User: The target is the calponin-homology (CH) domain of Xenopus laevis LIM and calponin homology domains-containing protein 1.

Target: DTACMEAQKWIEQVTGKSFGDRDFRTGLENGILLCELLNAIKPGLVKKINRLPTPIAGLDNITLFLRGCKELGLKESQLFDPGDLQDTANRTTGRTSDCNRKLRNVLVTVYWLGKAAN

Starting nanobody, numbered sequentially: EVQLVESGGGVVQPGRSLRLSCAASGFEFEFYLMHWVRQAPGKGLEWIGNIFIEEGTDYNPSLKSLVTISRDDSTNTLYLQMNSLRAEDTAIYYCARGSPFAPPTIGALDSWGKGTLVTVSS

Co-folded model of the target and the binder:
């Protein structure tokens, strides 16, 4: 998806980090790049990023990310739910409107974060 | 293939209102920043504004009081409401697609409609 690829480019430019071979969802699901994005916008906002390769570490990072977004002024209505990234980690072979909605919720949060960062 | 089709243009008297539509197809409409741009006879392109989500609209400051942009993601339709129209609002009005993460410049718009002509005339 072109919109997701543009979001990836923006995240890579701001953080100086790469998605590598991962797509938008798989690159963000462990929360590491999202927390690094916050720290690139406001240094020190996320004190410690959990780099363990576990689902719980990913949830911790996503939770820290969403808290950081609130500190930067985003409203609850602008934030995706952790399940929008974690639930999409289940393997599926097709797209559904629910799957696209979850991905869009993540894009909307990243969009508002970019607006807040100017 | 990405397609954007504007409609609703025509001849309208000064002081009246007009609503333009843009029917989108060939892409996941709800993922994109949508723009309106106009070009008056003999003039350059003038950016009107854009919208990604309902409350996330940006407007050209000189036009902000005259226009409202909205979208309906269920019908893949972008709208431009124009009020208190003046002769200088005569232009071809274009619908265009951009990335919410690219610079909001005319040069960054990757797909355009053919435009709809609005003529404001006594």
């Amino acid at each position: 998806d072109t919109a997701c690829m543009e979001a990836q480019k923006w995240i890579e430019q701001v953080t100086g980090k790469s998605f590598g071979d991962r797509d938008f969802r798989t690159g963000l699901e462990n929360g590491i790049l999202l927390c690094e994005l916050l720290n690139a916008i406001k240094p020190g906002l996320v004190k410690k990023i959990n780099r363990l390769p576990t689902p719980i570490a990913g949830l911790d990072n996503i939770t820290l990310f969403l808290r950081g977004c609130k500190e930067l002024g985003l409203k609850e209505s602008q934030l995706f739910d952790p399940g929008d990234l974690q639930d999409t980690a289940n393997r599926t072979t097709g797209r559904t409107s629910d799957c696209n909605r979850k991905l869009r919720n993540v894009l909307v949060t990243v969009y508002w974060l970019g607006k807040a960062a100017n | 293939e990405v397609q954007l089709v504007e409609s609703g243009g025509g001849v309208v008297q000064p002081g009246r209102s007009l609503r333009l539509s843009c029917a989108a197809s060939g892409f996941e409409f709800e993922f994109y920043l949508m723009h309106w741009v106009r070009q008056a006879p003999g003039k350059g392109l003038e950016w009107i504004g854009n919208i990604f989500i309902e409350e996330g609209t940006d407007y050209n400051p000189s036009l902000k009081s005259l226009v409202t942009i909205s979208r309906d993601d269920s019908t893949n339709t972008l709208y431009l409401q124009m009020n208190s129209l003046r002769a200088e609002d005569t232009a071809i009005y274009y619908c265009a697609r951009g990335s919410p993460f690219a610079p909001p410049t005319i040069g960054a718009l990757d797909s355009w409609g053919k435009g709809t002509l609005v003529t404001v005339s006594s």

Reply: All structures and binding effects here are computed, not measured, and may be mistaken.

User: What does Glu30Asp/Phe52Leu/Ile53Thr do to the nanobody?

Reply: Predicted binding is reduced. Asp30 keeps Glu30's contacts with target Arg104, but in CDR2, Leu52 loses target Val108 and Thr53 loses target Trp112. A new backbone hydrogen bond from Leu52 to target Arg104 apparently cannot replace that hydrophobic packing. The starting sequence remains the working design.

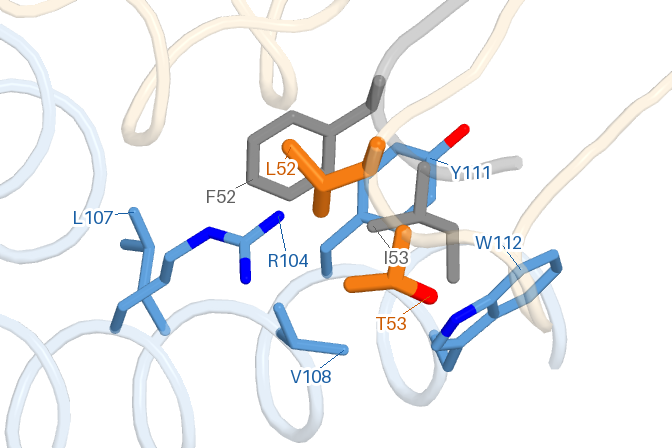
Phe52Leu/Ile53Thr near target Val108, Tyr111 and Trp112, with old side chains gray, new ones orange and target residues blue. These views use one predicted model apiece and draw its polar contacts as dashes; the text goes by what most predictions agree on, which may be fewer bonds.

User: And Phe52Leu/Ile53Thr/Leu109Phe?

Reply: The calculation strongly disfavors it and finds no reliable pose. Both CDR2 side chains shrink again, while Leu109 in CDR3 has no steady target contact to lose, so the contacts don't explain the larger drop.

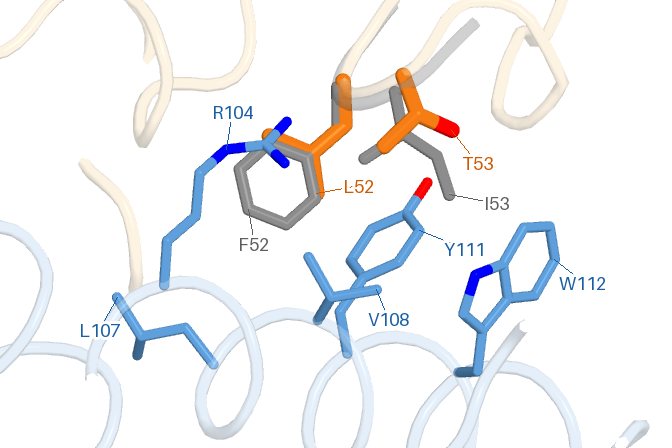
Phe52Leu/Ile53Thr laid onto the earlier pose, beside target Val108, Tyr111 and Trp112.

User: What about Ala102Gly?

Reply: Predicted binding is essentially unchanged, so it is not kept. Ala102 in CDR3 makes no steady contact, and glycine only grazes target Glu6. Binder Tyr32 gains a hydrogen bond to target Thr2, without evident benefit.

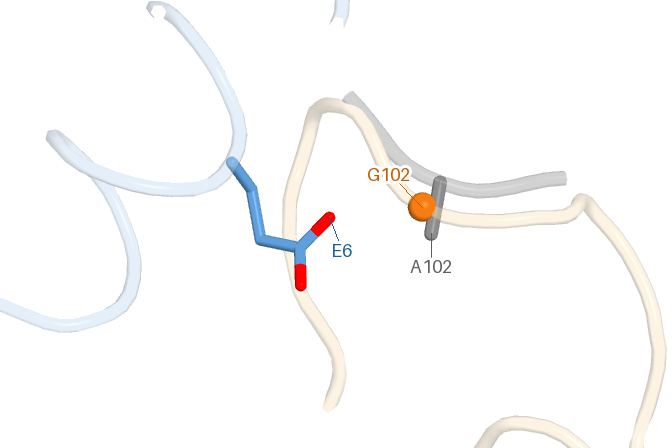
Ala102Gly beside target Glu6.

User: How does Phe52Trp/Ser99His/Phe101His fare?

Reply: It is expected to be a much weaker binder and cannot be placed with confidence. In the working design, Ser99 touches target Glu6, and Phe101 nestles among target Glu6, Ala7, Trp10, Leu107, Val110 and Tyr111. Polar histidine probably suits that largely hydrophobic pocket poorly, though any of the three substitutions could contribute.

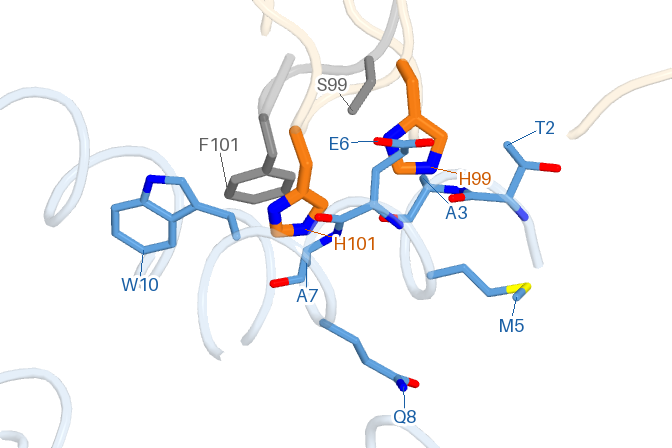
Ser99His/Phe101His laid onto the earlier pose, near target Glu6, Ala7 and Trp10.

User: What happens with Pro100Leu?

Reply: Predicted binding stays about level, so proline remains. Leucine keeps this CDR3 position against target Tyr111 and also reaches target Leu107. Meanwhile binder Ile53 loses target Val108, and binder Ser99 trades packing for a hydrogen bond with target Glu6. The gains and losses may cancel.

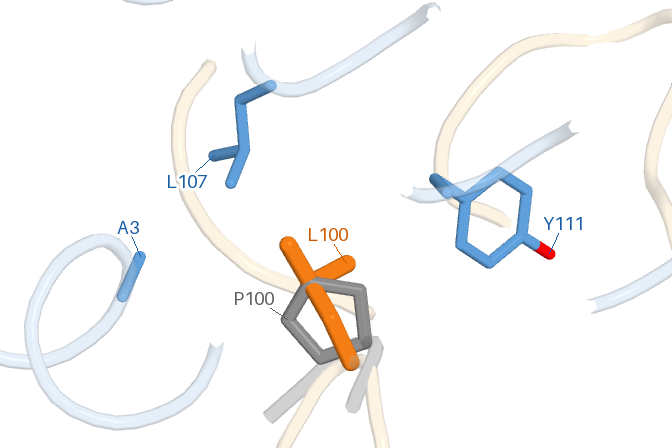
Pro100Leu with target Ala3, Leu107 and Tyr111.

User: And Glu30Arg/Phe52Asn/Pro100Ile?

Reply: Predicted binding is sharply reduced, and no dependable pose emerges. Arg30 would bring a positive charge toward target Arg104, and Asn52 removes the ring lying against target Val108 and Tyr111. Both are plausible costs, but neither can be separated from the effect of Ile100.

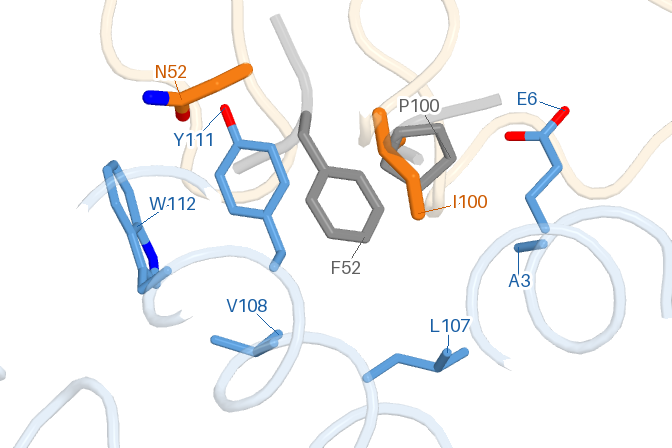
Phe52Asn/Pro100Ile near target Leu107, Val108 and Tyr111.

User: What does Leu33Asp/Gly98Arg/Ala102Gly do?

Reply: It is favored by the calculation and becomes the working design. Leu33 in CDR1 has no steady contact, whereas Asp33 rests against target Tyr111, hydrogen-bonds to it and forms a salt bridge with target Lys115. Arg98 brings a like charge near that lysine, and Gly102 has no lasting partner.

The pose also shifts. Binder Glu28 reaches target Thr2 and Ala3, binder Glu30 swaps its earlier contacts with target Arg104 for a salt bridge, and binder Phe52 leaves target Val108. Asp33's polar pairing is an appealing explanation, but no variant isolates it.

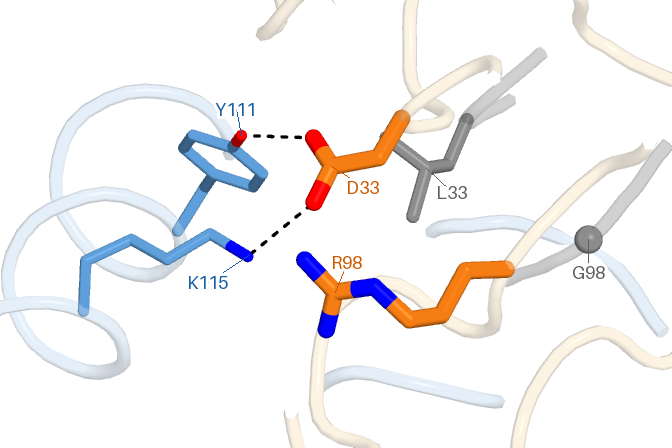
Leu33Asp/Gly98Arg beside target Tyr111 and Lys115.

User: What about Asp33Leu/Ile53Thr/Pro100Leu?

Reply: This variant is expected to be a far weaker binder, with its placement uncertain. Leu33 cannot make aspartate's bonds to target Tyr111 and Lys115, and Thr53 offers less hydrophobic surface to target Val108 and Tyr111. Either loss could matter.

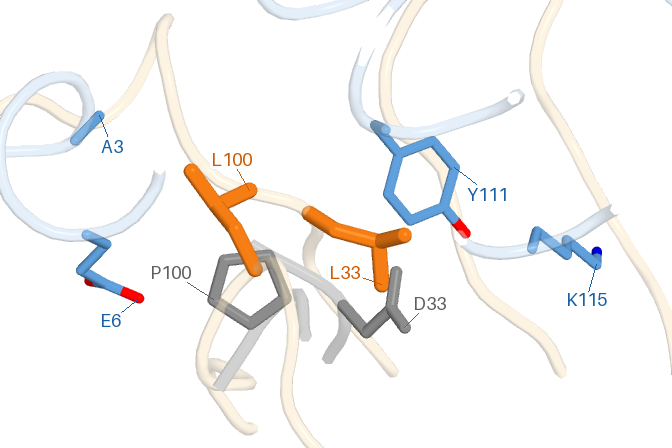
Asp33Leu/Pro100Leu with target Ala3, Glu6, Tyr111 and Lys115.

User: And Pro100Leu alone, on this working design?

Reply: Predicted binding is improved, and Leu100 is carried forward. In the shifted pose, Pro100 lies against target Glu6 instead of Tyr111. Leucine keeps that contact and adds target Ala3, although some packing is lost elsewhere, including binder Phe101 against target Glu6. The new surroundings probably explain why a previously neutral substitution now helps.

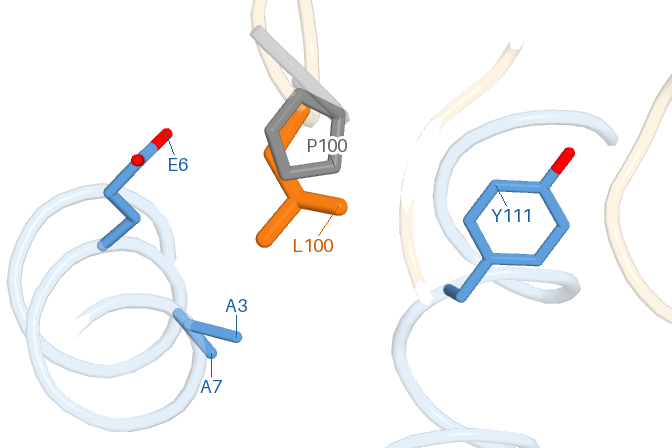
Pro100Leu near target Ala3, Glu6 and Ala7.

User: How does Phe31Met/Asp33Arg/Phe52Leu compare?

Reply: It is heavily disfavored by the calculation. Met31 keeps target Leu107 and gains Val108, but loses the ring's contacts with target Ala3 and Arg104. Arg33 merely brushes target Tyr111 and cannot pair with target Lys115, while Leu52 leaves target Trp112 and Lys115 for Tyr111. Binder Ile53 loses its packing too. Binder Glu55 picks up target Trp112 and Lys115, seemingly too little to compensate.

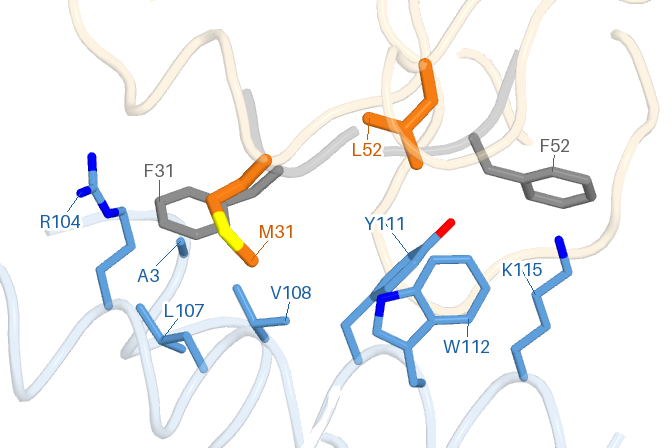
Phe31Met/Phe52Leu among target Arg104, Leu107, Tyr111 and Trp112.

User: What does Phe52Trp do by itself?

Reply: Predicted binding is reduced. Phe52 sits against target Trp112 and Lys115, whereas tryptophan loses both and only skims target Tyr111. The larger ring presumably fits this spot less well, despite being aromatic.

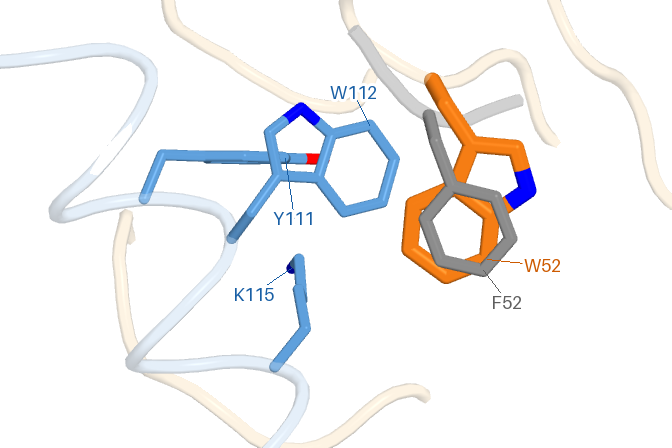
Phe52Trp beside target Tyr111, Trp112 and Lys115.

User: And Thr105Ser?

Reply: The calculation has no real preference, so threonine stays. Neither side chain steadily touches the target from this CDR3 position, which may be why the methyl group matters little.

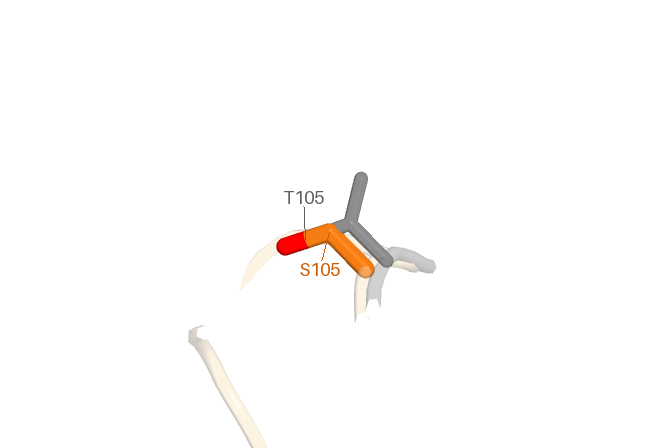
Thr105Ser, with no target residue close enough to draw.

User: What about Ala108Gly?

Reply: Predicted binding is about the same, and alanine is retained. This CDR3 position has no steady target contact either way. A salt bridge appears between binder Glu54 and target Arg104, showing that an extra modelled contact need not bring a gain.

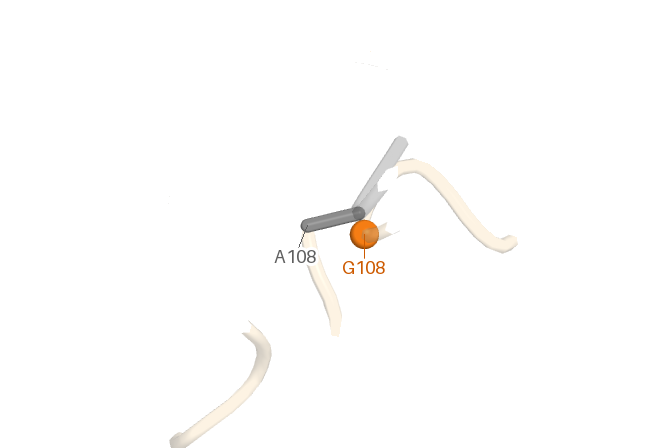
Ala108Gly, with no target residue near enough to show.

User: What happens with Ile53Thr alone?

Reply: The variant is expected to be a much weaker binder. Ile53 packs against target Val108 and Tyr111, with a backbone hydrogen bond to the latter. Threonine holds none of these contacts, and binder Phe52 also loses target Trp112. Both side chains are beta-branched, so isoleucine's greater size and hydrophobicity seem to be what count. This may also contribute to the earlier losses in variants carrying Thr53.

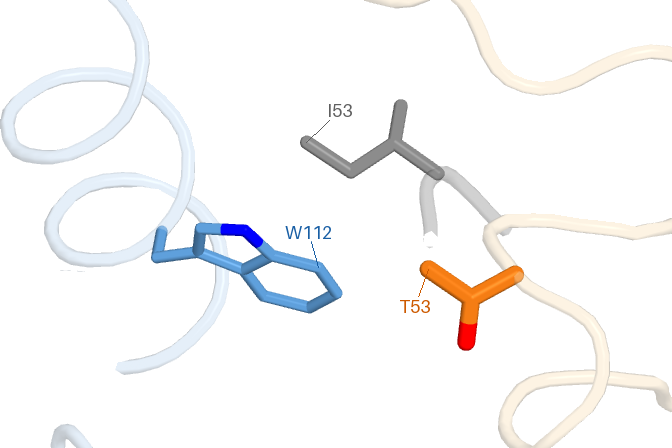
Ile53Thr near target Trp112, with the old binder laid onto the new pose.

User: And Ile53Thr/Pro103Phe/Gly107His?

Reply: Predicted binding is greatly reduced, leaving no trustworthy pose. Binder Pro103 and Gly107 have no steady target contacts beforehand. Thr53 could account for the drop by itself, and the bulkier CDR3 residues do not rescue it.

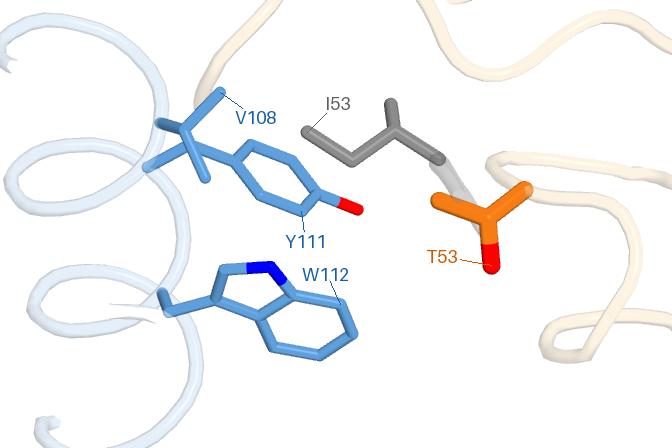
Ile53Thr with target Val108, Tyr111 and Trp112.

User: How does Glu55Gly fare?

Reply: Predicted binding is effectively unchanged, so the working design keeps Glu55. That side chain hardly reaches target Trp112, and glycine makes no steady contact, so there seems little to lose. Binder Glu28 regains target Thr2.

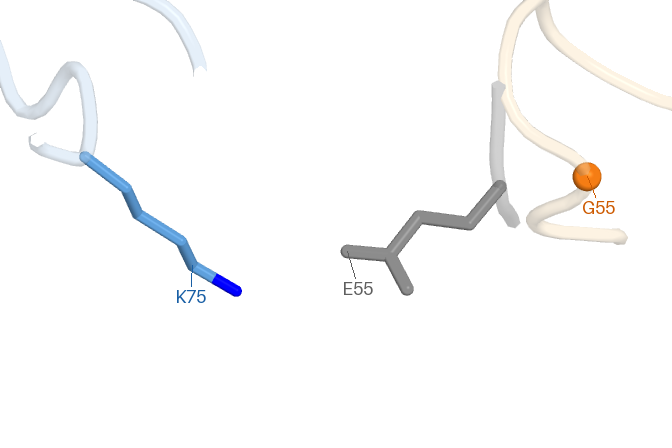
Glu55Gly with target Lys75.

User: What about Glu54Asp?

Reply: The calculation favors it, and it joins the working design. Glu54 only grazes target Val108 and Trp112, while aspartate settles against that tryptophan as binder Phe52 loses contact with it. The charge is the same, so the shorter side chain probably fits better.

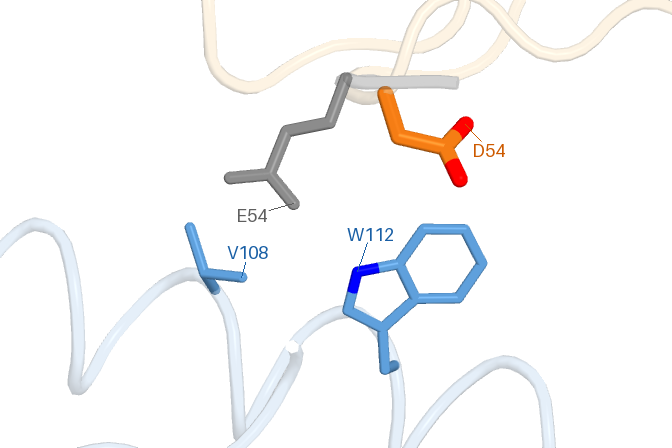
Glu54Asp beside target Val108 and Trp112.

User: Which design is best overall?

Reply: The one carrying Leu33Asp/Glu54Asp/Gly98Arg/Pro100Leu/Ala102Gly. It is expected to be a much stronger binder than the starting nanobody, and its interface is modelled with confidence.

Final sequence: EVQLVESGGGVVQPGRSLRLSCAASGFEFEFYDMHWVRQAPGKGLEWIGNIFIDEGTDYNPSLKSLVTISRDDSTNTLYLQMNSLRAEDTAIYYCARRSLFGPPTIGALDSWGKGTLVTVSS

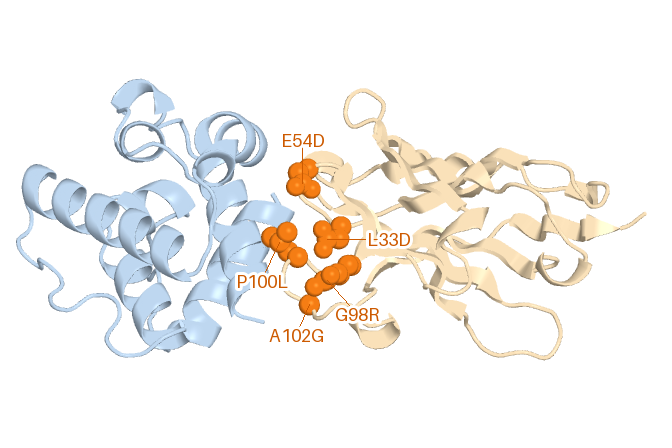
The whole final complex, with the target pale blue, the binder pale orange and side chains that differ from the start as orange spheres.

User: What does this target want from a binder?

Reply: The predictions favor hydrophobic packing against its helices, supported by complementary charges. The clearest preferences are binder Ile53 against target Val108, Tyr111 and Trp112, binder Phe52 against target Lys115, and a short Asp54 beside target Trp112. In the shifted pose, binder Leu100 is preferred to proline against target Ala3 and Glu6.

Binder Phe31 covers target Ala3, Arg104 and Leu107, and binder Phe101 sits among target Ala7, Trp10, Val110 and Gly114. Salt bridges join binder Asp33 to target Lys115 and binder Glu30 to target Arg104. Keeping these rings and acids looks favorable, though they are varied only in combinations. Binder Arg97 pairs with target Glu6 but is untested.

The predictions argue against threonine at binder position 53 and tryptophan at 52. Less directly, they discourage smaller residues at 52, histidine at 101, and arginine at 30 or 33, facing the target's positive charges. Trimming side chains at binder positions 55, 102, 105 and 108 makes little predicted difference.